# Side-chain substitutions in a minibinder against a bacterial DNA repair protein

The surface this binder covered was mostly helical and rich in leucine, with charged and polar side chains around its edges. It belongs to a DNA repair protein from Pseudomonadota, possibly just one domain of it. All structures and outcomes below were computed, and none was measured in the lab.

Target sequence: MSNVLEFPSREKQAYQFLTEQLSALLTEKGADQELINHATQLLSKVYGELEDADFSFSVDLPNGIELEDAERLQQQIGEGVEALRKHHHSLTLKLAAKLLLTELQLYQQGRD

Starting binder: MSAYEKMLALIHLIAAIIAAADYLGMFPGAPEGETEEEREERVREAAEEAVERFRRPFAEYMRQ

Computed backbone of the complex, before any changes:
Amino acid sequence: MSNVLEFPSREKQAYQFLTEQLSALLTEKGADQELINHATQLLSKVYGELEDADFSFSVDLPNGIELEDAERLQQQIGEGVEALRKHHHSLTLKLAAKLLLTELQLYQQGRD
Amino acid sequence: MSAYEKMLALIHLIAAIIAAADYLGMFPGAPEGETEEEREERVREAAEEAVERFRRPFAEYMRQ
């Protein structure tokens, strides 16, 4: 166990800023502390999934392709991979929002 | 994904959380007699306001 205090990185400081703003906005809207805690826990879980989502991809070019054509193909593949990555993250966020909706519905109903 | 892109995605998730809670009536003060169309428009406006509410101060924070 480390006894050394560590200062948060700039990314972690930005994340903490966003969670503080989320809590403040939920409070303004009249959310109770349990709802605020639940929402911030979900945000933390999604943030951790985003950190684990790094993906590397390489493509071997066939022999015999001219350099100009190879460069154009590599750029097009790179653009497509980046677009797919952004779409996957957007879909992941939409699915997380739907799960949160279900969890909030269960919370609101209050099971015995 | 860059740190900026991660935070922008989180801002949109925050807006989705607000919209979902608002739509479910988890916040007090919802108008009585709201049609479904009126509720969707109110919730959409609240989500858009939430995005801007977080994006502008976040950009200021990152410039420091």
């Amino acid at each position: 166990m480390s006894n050394v205090l560590e200062f948060p990185s700039r990314e972690k400081q930005a994340y903490q800023f966003l969670t503080e703003q989320l809590s403040a906005l939920l409070t303004e809207k009249g959310a109770d502390q349990e709802l605020i805690n639940h929402a911030t826990q979900l945000l933390s879980k999604v943030y951790g999934e985003l950190e684990d989502a790094d993906f590397s991809f390489s493509v071997d070019l066939p022999n015999g392709i001219e350099l100009e054509d190879a460069e154009r193909l590599q750029q097009q593949i790179g653009e497509g991979v980046e677009a797919l990555r952004k779409h996957h993250h957007s879909l992941t966020l939409k699915l997380a929002a739907k799960l949160l909706l279900t969890e909030l519905q269960l919370y609101q109903q209050g099971r015995d | 994904m860059s740190a900026y892109e991660k935070m922008l995605a989180l801002i949109h998730l925050i807006a989705a959380i607000i919209a979902a809670a608002d739509y479910l009536g988890m916040f007090p003060g919802a108008p009585e007699g709201e049609t479904e169309e009126e509720r969707e428009e109110r919730v959409r406006e609240a989500a858009e306001e939430a995005v801007e509410r977080f994006r502008r101060p976040f950009a200021e924070y990152m410039r420091q």

The 64-residue binder laid its first helix along target Leu18, Leu22, Leu43, Leu93 and Leu100. Its connecting loop reached target Lys29 and Leu35, and its second helix ran back past target Leu25 and Phe17. Each variant was built on the best design so far and compared with it.

## I18V, A21E and A50V

In helix 1, Ile18 lay against target Leu22, Leu25, Leu26 and Lys29, and Ala21 grazed target Leu104. In helix 2, Ala50 just reached target Leu25. The variant was expected to be a much weaker binder. It could not be placed reliably on the target, leaving each substitution's role unclear.

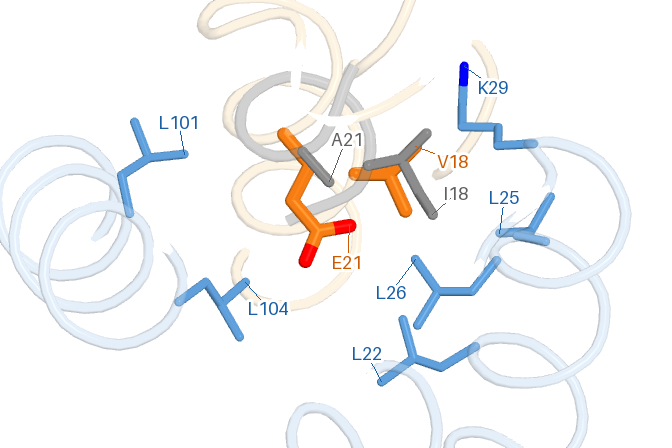
I18V and A21E near target Leu22, Leu25 and Leu104, with old side chains gray, new ones orange and target residues blue. Throughout, dashed lines are the polar contacts of just the one model drawn; the text follows the consensus of the predictions, so the two can differ.

## K6F, L24N and R53K

Binder Lys6 and Arg53 formed salt bridges with target Glu11 and Glu28, respectively. Binder Leu24 touched target Leu101, Leu104 and Gln105, and its backbone hydrogen-bonded to target Gln108. Replacing all three was expected to reduce affinity. No dependable binding geometry emerged, though losing a charge pair or nonpolar contact could have contributed.

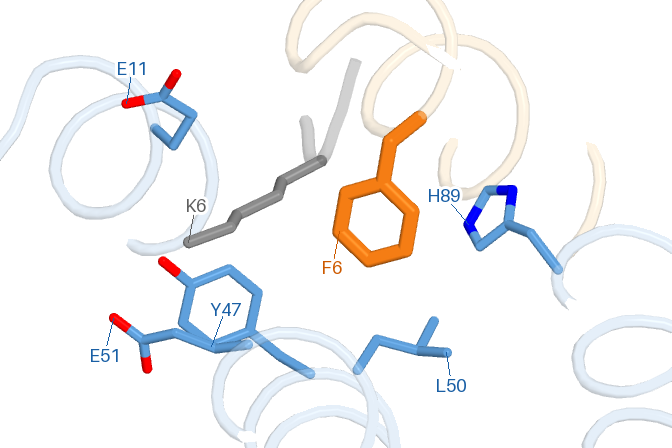
K6F beside target Glu11, Tyr47 and Leu50.

## A3K and M7F

Early in helix 1, Ala3 touched target Glu11, while Met7 sat among target Glu11, Ala14, Tyr15, Leu18 and Tyr47. Predicted binding was essentially unchanged, and the pair was not kept. Binder Phe7 met the same residues as methionine, and Lys3 formed no salt bridge.

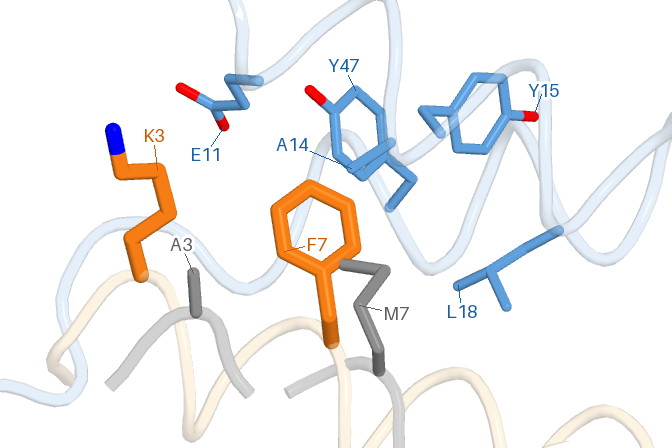
M7F and A3K with target Glu11, Tyr15 and Leu18.

## E5D, K6R and L24D

Binder Glu5 sat near the like-charged target Glu82, binder Lys6 paired with target Glu11, and binder Leu24 covered target Leu101 and Leu104. These substitutions were predicted to diminish binding. The bound arrangement was uncertain. Aspartate against leucines was a plausible cause, but was not examined alone.

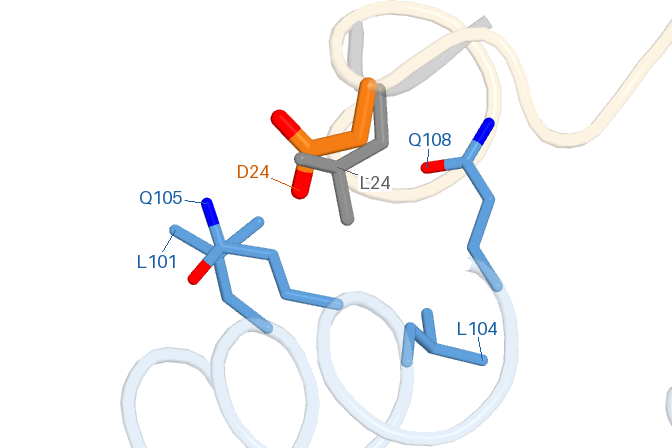
L24D, overlaid on the earlier design's pose, near target Leu101, Leu104 and Gln108.

## A3H, F27D and F54M

Binder Ala3 touched target Glu11, the loop's Phe27 touched target Leu26, Lys29 and Ala31, and Phe54 in helix 2 touched target Gln21, Leu22 and Leu25. This variant was expected to be a weaker binder. Its contacts could not be trusted, although swapping the loop's ring for a charge may have cost packing.

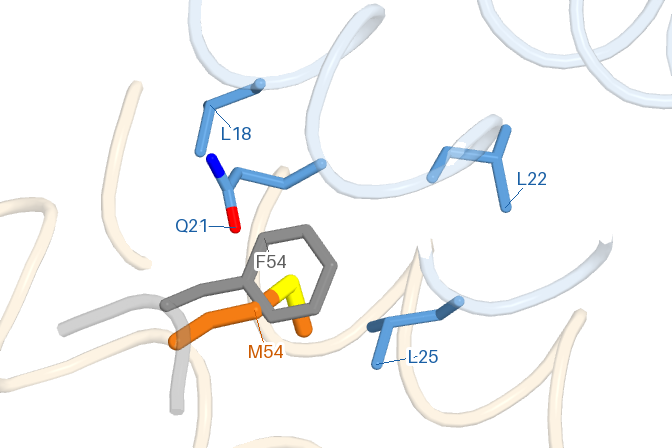
F54M beside target Gln21, Leu22 and Leu25.

## F27Y

Here the loop phenylalanine resting on target Leu26, Lys29 and Ala31 gained a hydroxyl. Expected affinity stayed about level, so phenylalanine remained. Tyrosine traded target Leu26 for Gly30, suggesting that either ring suited this edge.

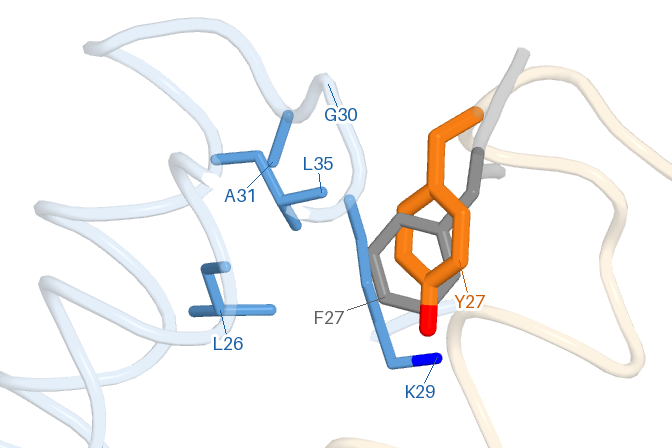
F27Y near target Leu26, Lys29, Gly30 and Ala31.

## K6H and I14L

Binder Lys6 bridged to target Glu11, and Ile14, midway along helix 1, contacted target Leu22 and Leu43. Reduced affinity was expected for the pair, which had no well-defined placement. Histidine is mostly neutral and leucine branches differently from isoleucine, so either could have mattered.

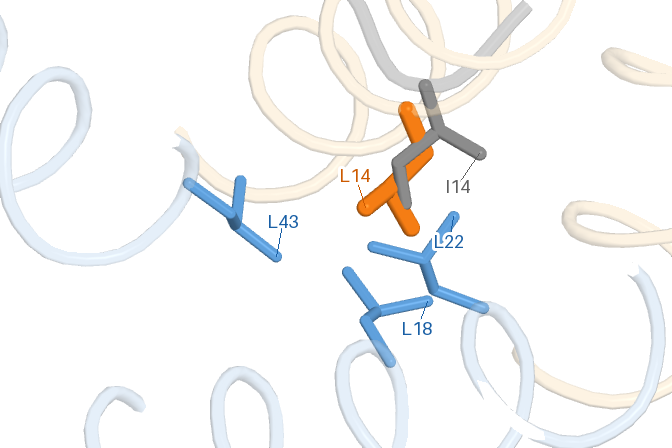
I14L among target Leu18, Leu22 and Leu43.

## A21E

Binder Ala21, in light contact with target Leu104, was now changed alone. Glutamate was predicted to diminish binding. The complex was too uncertain to read, but a larger, charged side chain probably fitted poorly in these nonpolar surroundings.

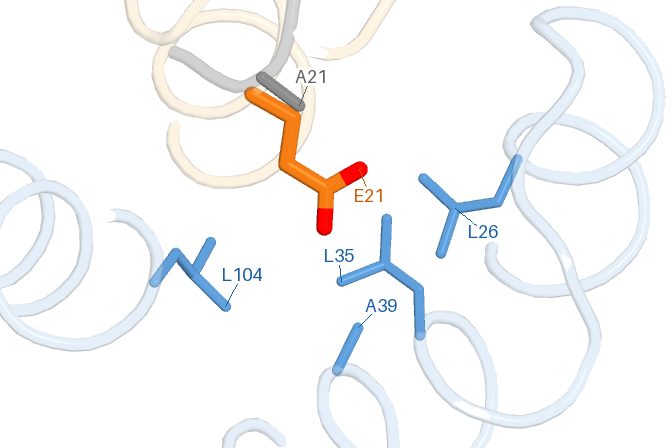
A21E near target Leu26, Leu35, Ala39 and Leu104.

## A46L and F54L

In helix 2, Ala46 had no consistent target contact, while Phe54 leaned on target Gln21, Leu22 and Leu25. The variant was expected to be a much stronger binder and replaced the start as the best design so far.

Binder Leu46 brushed target Lys29, and binder Leu54 retained target Gln21 and Leu25. Elsewhere, binder Glu5 no longer lay near target Glu82, although some packing was also lost. Relieved repulsion or an easier fit may have helped, but the contacts did not explain so large a gain, and neither substitution was isolated.

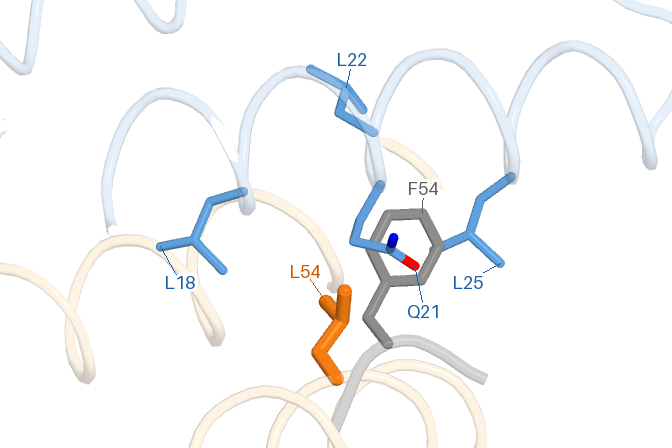
F54L with target Gln21, Leu22 and Leu25.

## K6E

Besides its salt bridge to target Glu11, binder Lys6 now lay along target Tyr47 and Leu50. Reversing its charge was expected to reduce affinity. Glutamate only skimmed target Leu50 and His89, so the lost salt bridge and packing were likely responsible.

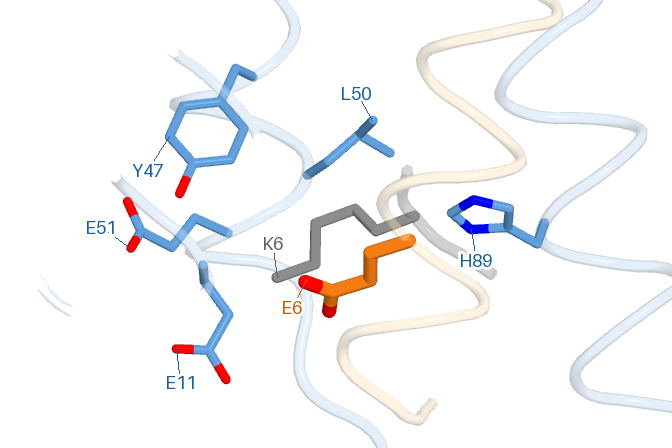
K6E near target Glu11, Leu50 and His89.

## A3R, K6W and Y23L

In helix 1, Ala3 and Lys6 both met target Glu11, while Tyr23 made no lasting contact. The combination was predicted to diminish binding sharply. Binder Trp6 covered target Glu11, Tyr47 and Leu50 without a salt bridge, binder Arg3 hardly reached the target, and binder Leu23 stayed clear. Neighboring contacts with target Tyr15 and Leu18 disappeared, hinting that added bulk had shifted the helix.

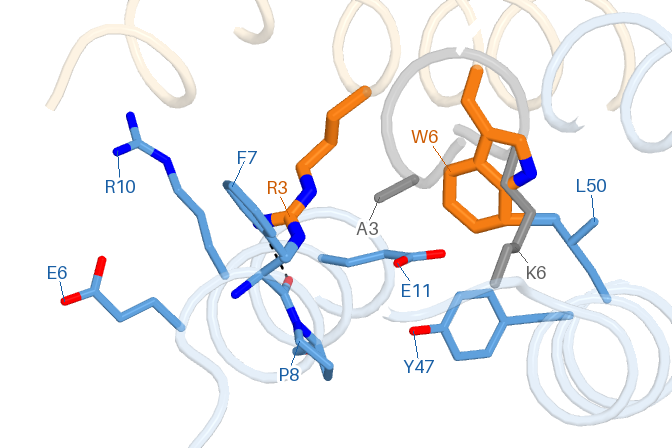
K6W and A3R near target Arg10, Glu11 and Tyr47.

## L13I

Leu13, in the middle of helix 1, rested on target Val46. Isoleucine was expected to enhance affinity and was carried forward. It reached target Leu43 and Leu93 as well, and binder Ala16 picked up target Ala97. Branching closer to the backbone apparently filled this nonpolar site better.

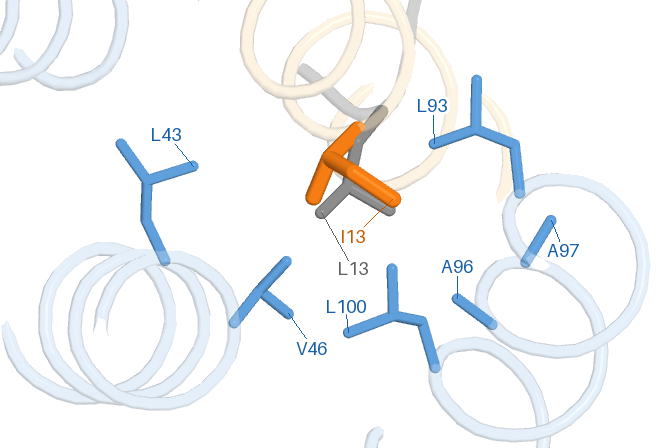
L13I among target Leu43, Val46 and Leu93.

## A3Y and A9I

Binder Ala3 touched target Glu11, and binder Ala9 lightly met target Leu50, His89 and Leu93. Little change in binding was predicted, and neither substitution was retained. Binder Tyr3 added target Arg10, and binder Ile9 settled against target Leu50 and His89, so extra contact alone seemed insufficient.

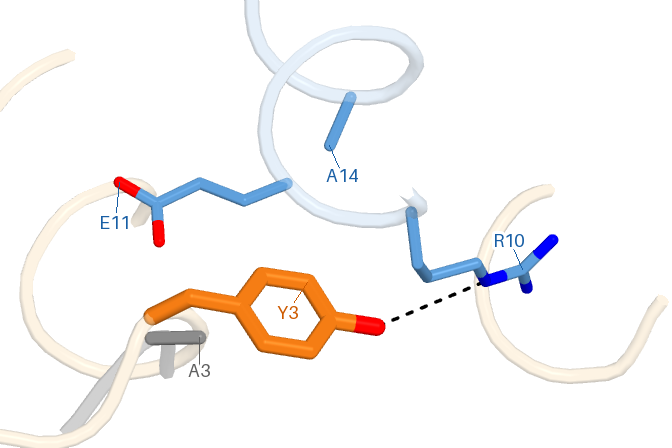
A3Y beside target Arg10, Glu11 and Ala14.

## L46Y

Binder Leu46 made only glancing contact with target Lys29. The tyrosine variant was expected to bind about equally well, so leucine stayed. The ring lay more fully on that lysine, probably too peripheral a contact to matter.

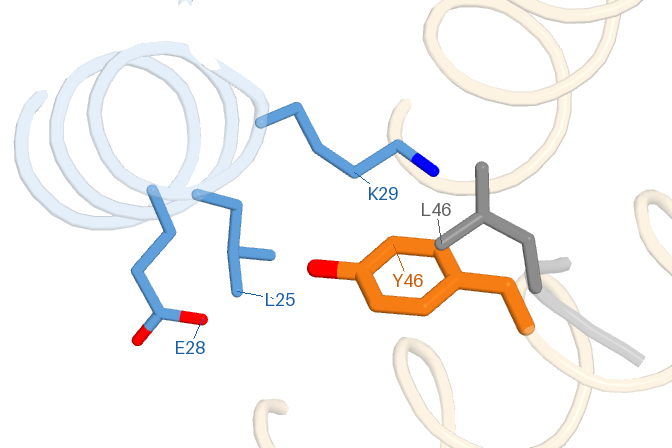
L46Y near target Leu25, Glu28 and Lys29.

## A9F, A47Y and Y61F

Binder Ala9 grazed target Leu50, His89 and Leu93. In helix 2, Ala47 had no regular partner and Tyr61 scarcely reached target Ala14. Together the substitutions were predicted to boost binding, and all were kept.

Binder Phe9 fitted against target Leu50, Thr92 and Leu93, the last also brushed by the binder's new Tyr47. Binder Phe61 covered target Arg10, Gln13, Ala14 and Phe17, with a backbone hydrogen bond to that arginine. Binder Met1 gained a backbone hydrogen bond with target Glu51, and binder Lys6 a salt bridge with target Asp52. Ring packing and polar links may both have contributed, but no single substitution could be credited.

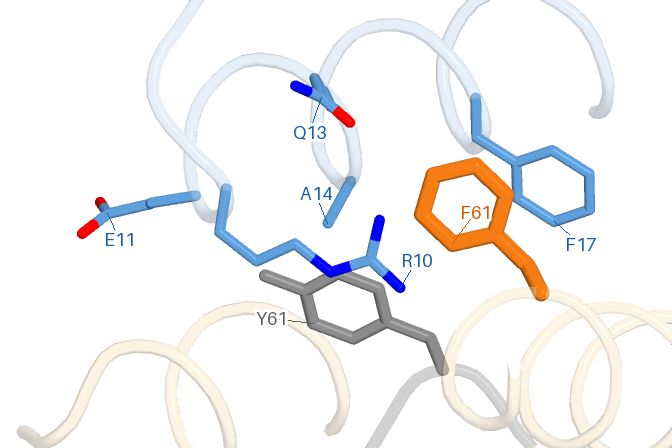
Y61F with target Arg10, Gln13, Ala14 and Phe17.

## F9Y

Binder Phe9 sat on target Leu50, Thr92 and Leu93. Tyrosine left expected affinity about the same and was not adopted. It hydrogen-bonded to target Thr92 and the backbone there and at Leu93, perhaps only repaying the cost of stripping water from its hydroxyl.

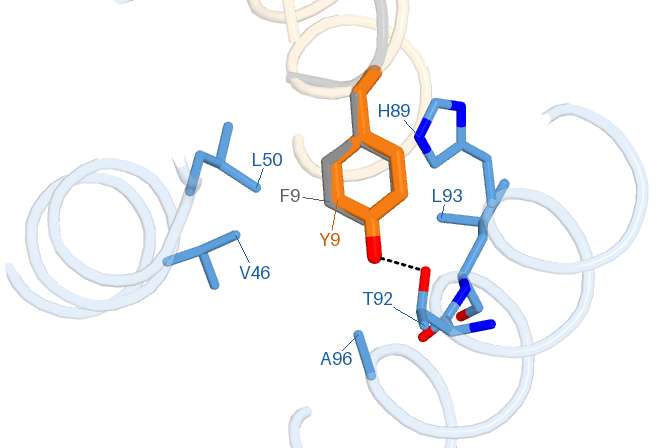
F9Y near target Leu50, Thr92 and Leu93.

## The overall best design and the target's preferences

Best design: MSAYEKMLFLIHIIAAIIAAADYLGMFPGAPEGETEEEREERVRELYEEAVERLRRPFAEFMRQ

With A9F, L13I, A46L, A47Y, F54L and Y61F, it was expected to be a much stronger binder than the start, and its interface was modelled with confidence.

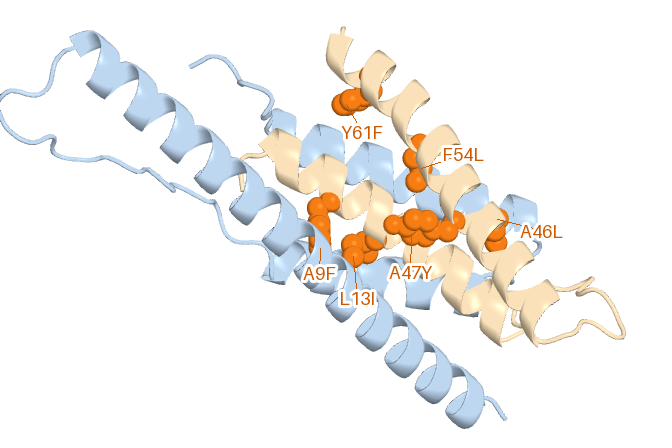
The whole complex, with the target pale blue, the binder pale orange and the substituted side chains as orange spheres.

The predictions favored a nonpolar face on helix 1, made of binder Met7, Leu10, Ile14, Ile17, Ile18 and Leu24, with isoleucine over leucine at position 13. Phenylalanine and tyrosine served similarly at binder positions 9 and 27. Binder Leu46 and Leu54 were favored as a pair, and Phe9, Tyr47 and Phe61 as a group.

Near target Glu11 and Asp52, the predictions favored keeping binder Lys6: every variant replacing it fared worse, though only glutamate was tried alone. They also disfavored glutamate at binder position 21 and, less certainly because other substitutions came along, polar replacements for Leu24 and aspartate at position 27.